The target is a DUF1330 domain-containing protein from Bradyrhizobium.

Target sequence: MTPTSKFARVTSAAVSLGFLALSGLHAQGTASAPAYVVNEVDVTDQAGFATYAKRQGELIDKFGGRFLARGGKAEAVAGTPLPHRITIYIFDSLAKAQAWHDAPEQAELAAIRDKAANFRSFIVEGCSACKPPAS

Starting minibinder sequence: SFREQWERSLRDRSDEEAIEIAVDLAEAYLDPGPSQREAFGFLRPEELREAAEVAFRYLRRMERAGRLPRSRRRRYRRARRRARR

Computed backbone of the complex, before any changes:
Amino acid sequence: MTPTSKFARVTSAAVSLGFLALSGLHAQGTASAPAYVVNEVDVTDQAGFATYAKRQGELIDKFGGRFLARGGKAEAVAGTPLPHRITIYIFDSLAKAQAWHDAPEQAELAAIRDKAANFRSFIVEGCSACKPPAS
Amino acid sequence: SFREQWERSLRDRSDEEAIEIAVDLAEAYLDPGPSQREAFGFLRPEELREAAEVAFRYLRRMERAGRLPRSRRRRYRRARRRARR
Repeated sequence: MTPTSKFARVTSAAVSLGFLALSGLHAQGTASAPAYVVNEVDVTDQAGFATYAKRQGELIDKFGGRFLARGGKAEAVAGTPLPHRITIYIFDSLAKAQAWHDAPEQAELAAIRDKAANFRSFIVEGCSACKPPAS
Repeated sequence: SFREQWERSLRDRSDEEAIEIAVDLAEAYLDPGPSQREAFGFLRPEELREAAEVAFRYLRRMERAGRLPRSRRRRYRRARRRARR
């Protein structure tokens, strides 16, 4: 009686079926969901923040990011606190946003930023089934 | 005020750093290149205009005081000429 051999054979059959399904899934999944970085900013040192903004903008561009909103006028719809500035940028995928966030330059940039602003930032994975923002 | 925030930002820096920021602001308002767009793209148009006015006053002060390097004055004057096109 060879229960282990039975499991090994099932694994082989599953790999064959998984290959066909994975191939189809892989072809359908070549476009990753985008990722958004949302920033709530209250600038306390304008010139210091400009230094940060220039360097961070260059780093965002290096990782293929682009701005969707950059300090435009914000209007409250519901709720009470309205942030002073909202910055939103998009990356092609969560992995690219994470690579941007993990870049070695970020530690120095955070130090410059935090001396010049009160700042909250988070990454939001996008909806792959949604209509994406126009390029 | 927003104008006062920019005045403080320039005042709290060395002359060399403040002059560079002021020329960049002036260029951003008058004839922006990629560098100025990255540095000041977070400002709305009316805010950029106010910041640029602070920069113009600062640069005129530095020029009168003989503290504005020739290369920086040339950049500023070039941006003003291009803005008239």

All structures and changes in binding described here come from computation, not from measurement.

The first mutant carries E47L, in helix 4 of the binder, where E47 forms a salt bridge with R85 on a strand of the target. The predicted interaction with the target suffers greatly. L47 makes no stable contact, and the binder's R44 no longer lies near R85. Leucine cannot pair with a positive charge, so the missing salt bridge is the likely cause. The starting design remains the current lead.

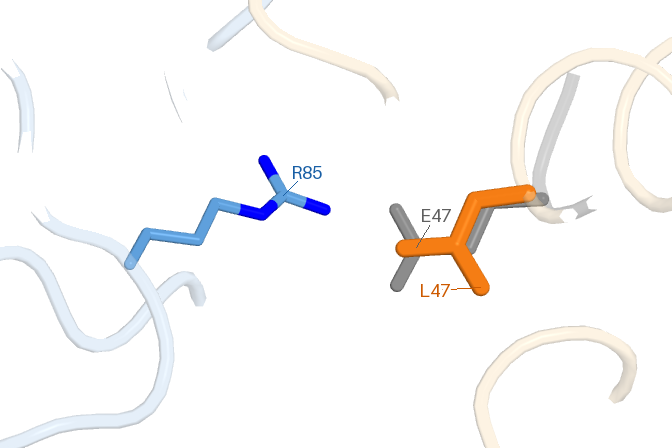
E47L and target R85, with the old side chain in gray, the new one in orange and target residues in blue. Each close-up shows one of several predicted models, with close polar atoms joined by dashes; only those that persist from model to model count as bonds in the text.

W6T/F40L replaces two aromatic residues of the binder. W6, in helix 1, packs against target Q46 and A47, and F40, in helix 3, rests on target A50. The pair is predicted to make the binder far less potent at binding than the current lead. The mutant cannot be placed on the target with confidence, so its contacts are unknown. Smaller side chains may leave this helical surface poorly covered, although the two effects cannot be separated.

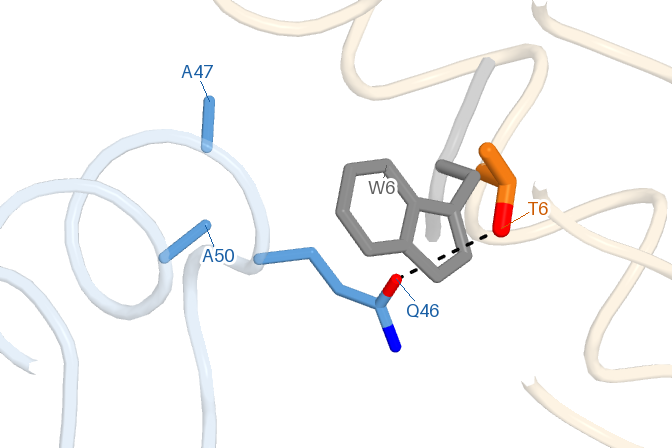
The W6T mutation with target Q46, A47 and A50.

W6L/R13M pairs another replacement of W6, the residue over target Q46 and A47, with a mutation in the following binder loop. There, R13 forms a salt bridge with target D45 and lies against target A47. The computed effect is a sharp reduction in binding. Again, no reliable bound arrangement emerges. Leucine offers less surface than tryptophan and methionine cannot form the salt bridge, so either loss, or both, could be responsible.

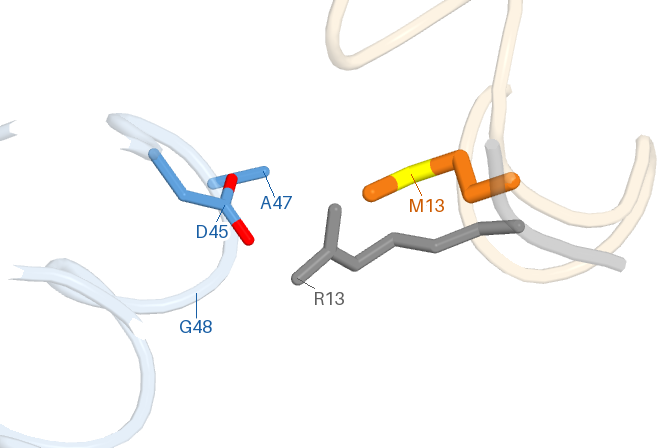
The R13M mutation with target D45, A47 and G48.

G41D adds an acidic side chain in the loop after binder helix 3, where G41 only grazes target R70. The modelled interaction suffers. D41 packs against R70 and forms a salt bridge with it, but the binder's E38 loses its packing on target K54 and G57. The new charge pair apparently does not repay that disturbance, and the loop may also need the backbone freedom of glycine. The starting design is still the current lead.

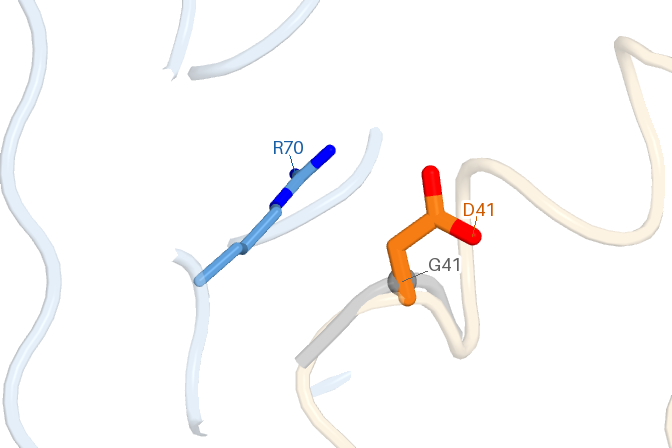
The G41D mutation with target R70.

R37K exchanges one basic residue for another in binder helix 3, where R37 has only marginal contact with target R70. The mutant is expected to bind about as well as the current lead. K37 is just as peripheral and keeps the positive charge, which probably explains why little changes. The mutation is not retained.

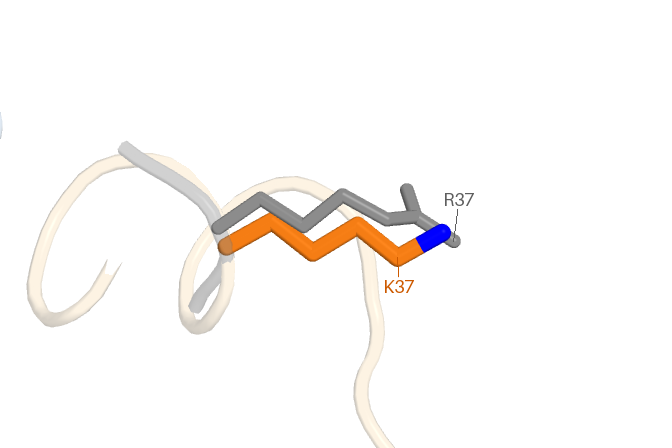
The R37K mutation, with no target residue near enough to be drawn.

F42W enlarges an aromatic residue in the loop between binder helices 3 and 4. F42 packs against target F49, A50, A53 and R85, and its backbone hydrogen-bonds to R85. The mutation boosts predicted binding. W42 keeps these contacts and also reaches target R70. The larger indole ring probably fills more of the space between the target's helix and strands, where nonpolar residues and the long stems of arginines offer packing surface. This mutant becomes the current lead.

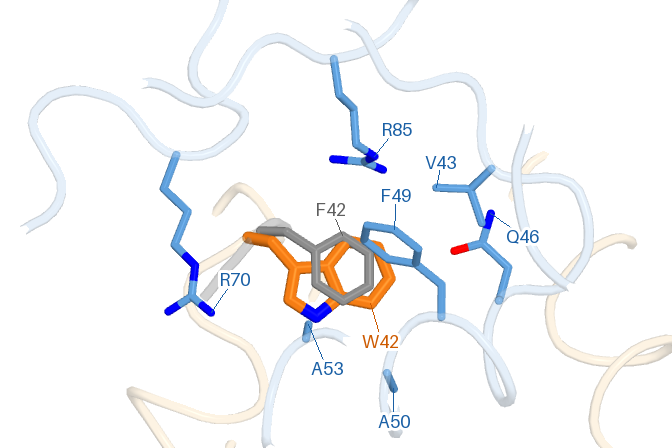
The F42W mutation with target V43, Q46, F49, A50, A53, R70 and R85.

A39T places a branched, polar side chain in binder helix 3, where A39 sits against target K54. The interaction is predicted to suffer. T39 still packs on K54, but the neighboring E38 of the binder loses contact with target G57. The extra bulk may shift the helix, and threonine is also less suited to helices than alanine. A39 is kept.

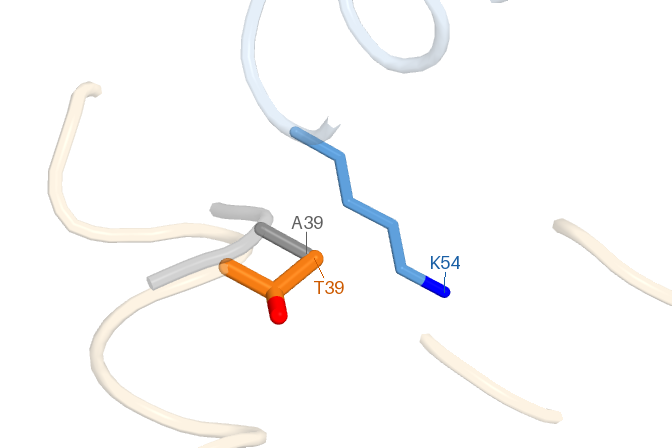
The A39T mutation with target K54.

W6L, now on its own, replaces the binder tryptophan that covers target Q46 and A47. The prediction is a binder much less potent than the current lead. L6 touches Q46 but no longer A47. Elsewhere, binder F2 gains packing on Q46, while W42 gains target V43 and loses A50. Leucine appears too small to cover this patch, and the surrounding contacts rearrange without compensating. W6L is thus costly even with R13 intact, and the tryptophan stays.

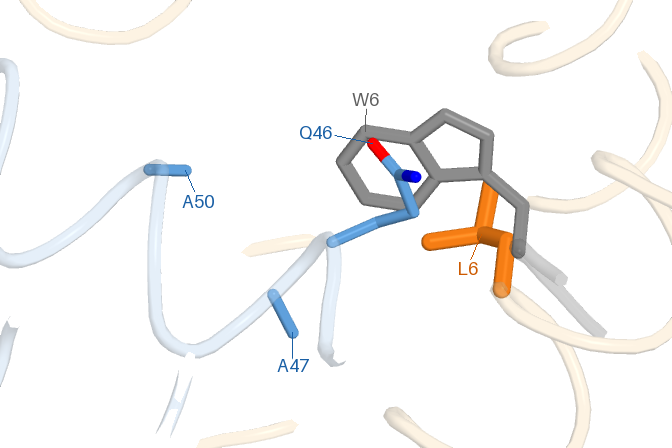
The W6L mutation with target Q46, A47 and A50.

S9V/W42Y alters both helix 1 and the central loop of the binder. S9 hydrogen-bonds to target D45 and to the backbone of Q46 and A47, while W42 lies among target F49, A50, A53, R70 and R85. Together, the mutations greatly reduce modelled binding. V9 packs on A47 but makes none of the serine's hydrogen bonds, and binder R13 and I21 both lose their packing on A47. Y42 gives up R70, keeps the other contacts and adds hydrogen bonds to Q46. Removing a hydroxyl from the polar start of the target helix is a plausible cause, but the tyrosine may contribute as well. Neither mutation is kept.

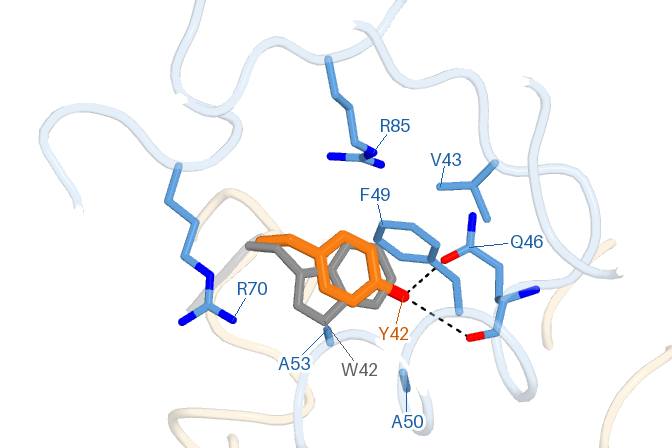
The W42Y mutation with target V43, Q46, F49, A50, A53, R70 and R85.

Q5R lengthens and charges a residue in binder helix 1 that hydrogen-bonds to target Q46. The predicted interaction is essentially unaffected. R5 packs against Q46 instead, and binder W42 gains contact with target V43 and Q46. Either the hydrogen bond contributes little or the added packing offsets its loss. The F42W design remains the current lead.

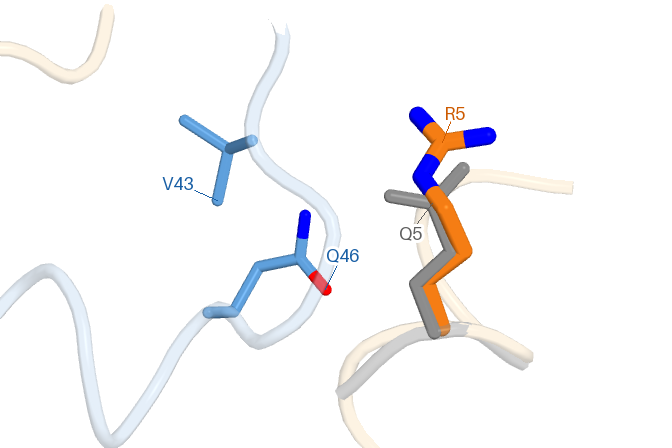
The Q5R mutation with target V43 and Q46.

R37I puts a nonpolar residue in place of the binder arginine that skirts target R70. According to the prediction, it makes the binder more potent than the current lead. I37 also makes little contact with R70, so the contacts do not explain the gain. Removing a positive charge near the target's arginine may help, which would fit the neutral result with lysine. R37I joins F42W in the current lead.

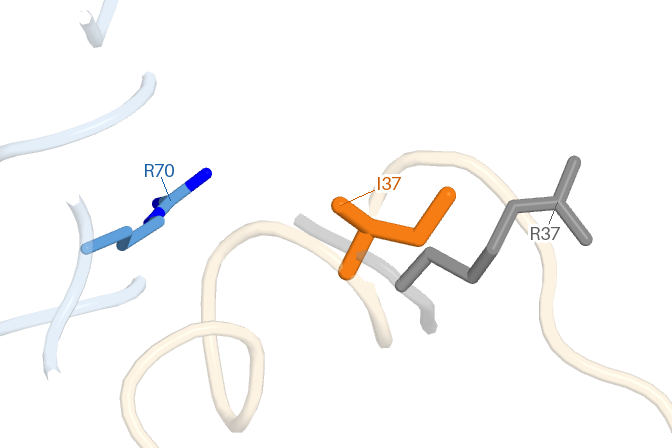
The R37I mutation with target R70.

F2I/D24E changes two binder residues at the margin of the interface. F2, in helix 1, brushes target Q46 and R85, and D24, in helix 2, brushes target K54. The combination boosts computed binding. I2 remains marginal and E24 has no persistent target contact, but binder W6 gains a hydrogen bond to Q46 and W42 now packs against the same residue. The benefit may therefore be indirect, through a better fit of the two tryptophans, and cannot be assigned to either mutation alone. Both are carried into the current lead.

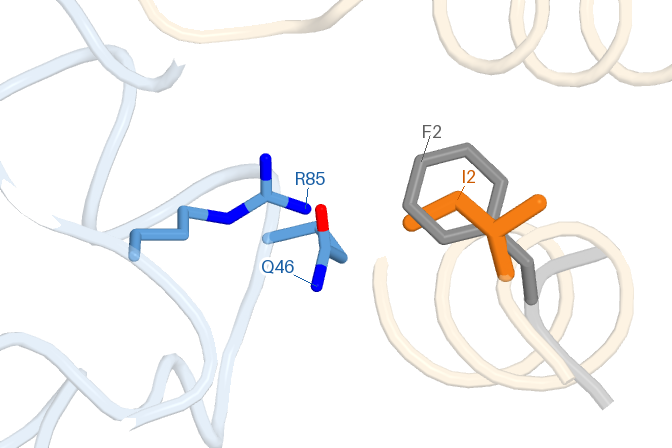
The F2I mutation with target Q46 and R85.

L43R introduces a positive charge next to W42 in the binder loop, where L43 only lightly contacts target Q46 and R85. The predicted interaction suffers severely. R43 lies loosely near target R70 and G71 instead. Binder Q5 loses its packing on Q46, W6 loses its hydrogen bond to Q46, and E38 comes away from target K54. An added arginine is probably unwelcome beside this basic part of the target, and the scattered losses suggest that leucine also helps hold the binder in shape. L43 is kept.

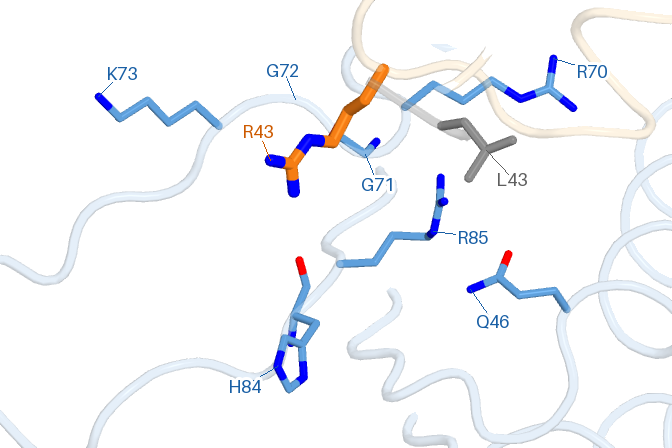
The L43R mutation with target Q46, R70, G71, G72, K73, H84 and R85.

E47M substitutes a flexible, uncharged side chain for the binder glutamate that pairs with target R85. It is expected to leave the binder far less potent than the current lead. M47 packs against R85, but the salt bridge is gone. Binder R44 also loses hydrogen bonds to the backbone of target G71 and H84, and W42 loses contact with Q46. Together with E47L, this suggests that nonpolar packing cannot replace the negative charge, which may also let R44 sit close to the like-charged R85. E47 stays.

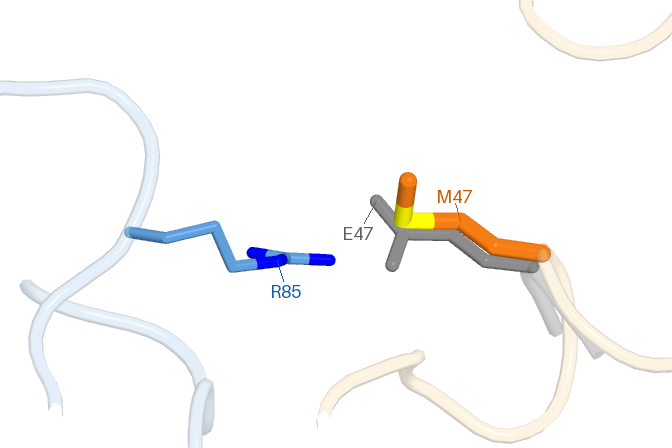
The E47M mutation with target R85.

I2M/A39V changes binder I2, at the fringe of target Q46 and R85, and binder A39, which packs on target K54. The result is a large reduction in predicted binding. M2 stays at the fringe and V39 still contacts K54, but binder E38 no longer does. Target Q46 also loses its packing with Q5 and its hydrogen bond with W6. The resemblance to A39T suggests that a branched side chain at position 39 displaces E38, although a contribution from I2M cannot be excluded. The current lead is unchanged.

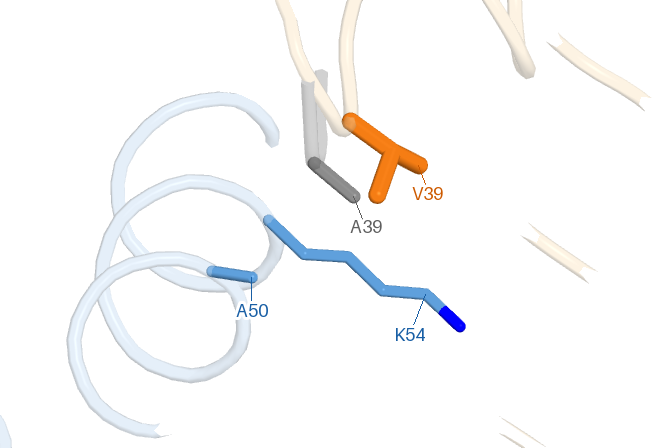
The A39V mutation with target A50 and K54.

Q5D/E47D shortens two polar side chains of the binder. Q5 both hydrogen-bonds to and packs against target Q46, and E47 forms the salt bridge with target R85. The computed interaction suffers. D5 keeps only the packing, while D47 preserves the salt bridge. Binder W6 loses its hydrogen bond to Q46, and R44 loses the one to the backbone of target H84. The retained charge may explain why the decline is milder than with leucine or methionine at position 47. Shorter reach at either site could account for the loss, and neither mutation is adopted.

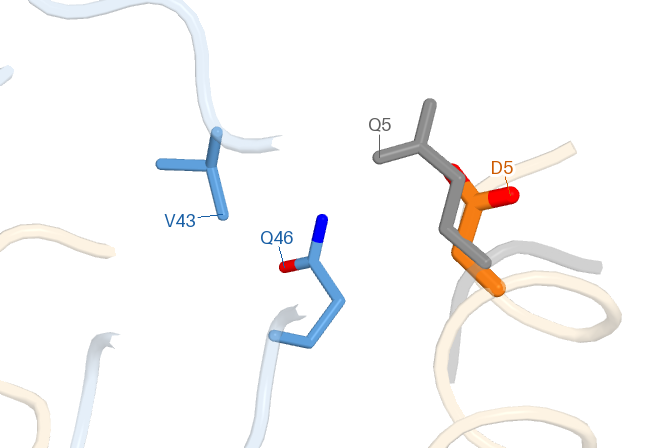
The Q5D mutation with target V43 and Q46.

S35Y/A39W brings two large aromatic residues into binder helix 3, where S35 makes slight contact with target K54 and A39 packs against it. The pair is predicted to make the binder less potent than the current lead. Y35 finds no lasting contact, whereas W39 packs on target A50 and K54, and the backbone of binder I37 gains a hydrogen bond to target R70. However, binder E38 loses both its packing on G57 and its salt bridge with R70, and it comes close to the like-charged target E58. The added bulk probably pushes E38 out of place, though the two mutations cannot be judged separately. Both are dropped.

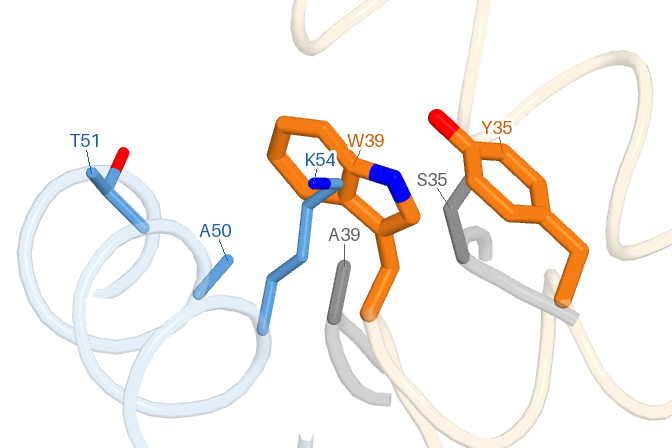
The A39W and S35Y mutations with target A50, T51 and K54.

The best design overall is therefore F2I/D24E/R37I/F42W. It is predicted to bind far better than the starting design, and its interface is modelled with confidence.

Final sequence: SIREQWERSLRDRSDEEAIEIAVELAEAYLDPGPSQIEAFGWLRPEELREAAEVAFRYLRRMERAGRLPRSRRRRYRRARRRARR

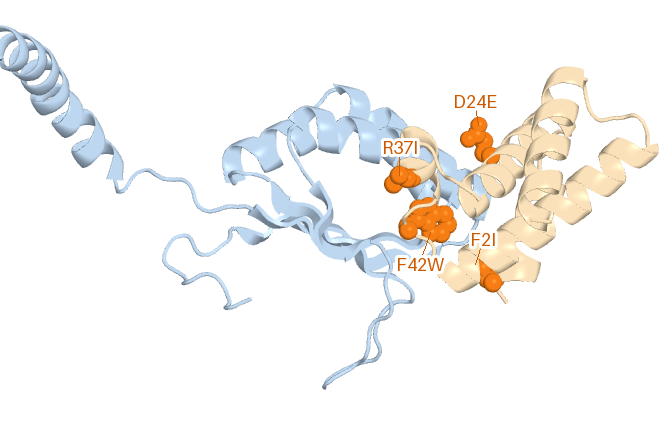
The final complex, with the target in pale blue, the binder in pale orange and the side chains that differ from the start as orange spheres.

The predictions favor a binder that covers the target helix with aromatic residues and pairs with the charges on either side. Tryptophan is preferred to leucine at binder position 6, over target Q46 and A47, and to phenylalanine at position 42, where it finally packs against V43, Q46, F49, A50 and R85. Position 47 needs an acidic side chain for target R85, with glutamate the best supported. The modelled interface also uses S9 and R13 at target D45, F40 on A50, E38 at R70, and R44 along the backbone of G71 and H84, although no mutant isolates their individual contributions.

At the edges, the predictions tolerate glutamine or arginine at binder position 5, and favor isoleucine at 37 and the I2/E24 pair. They argue against a nonpolar residue at 47, arginine at 43 and aspartate in place of G41. Position 39 is best left as alanine, since every mutant with a larger residue there disturbs E38 and has weaker predicted binding. On this target, a new contact appears to be of little value when it displaces those already in place.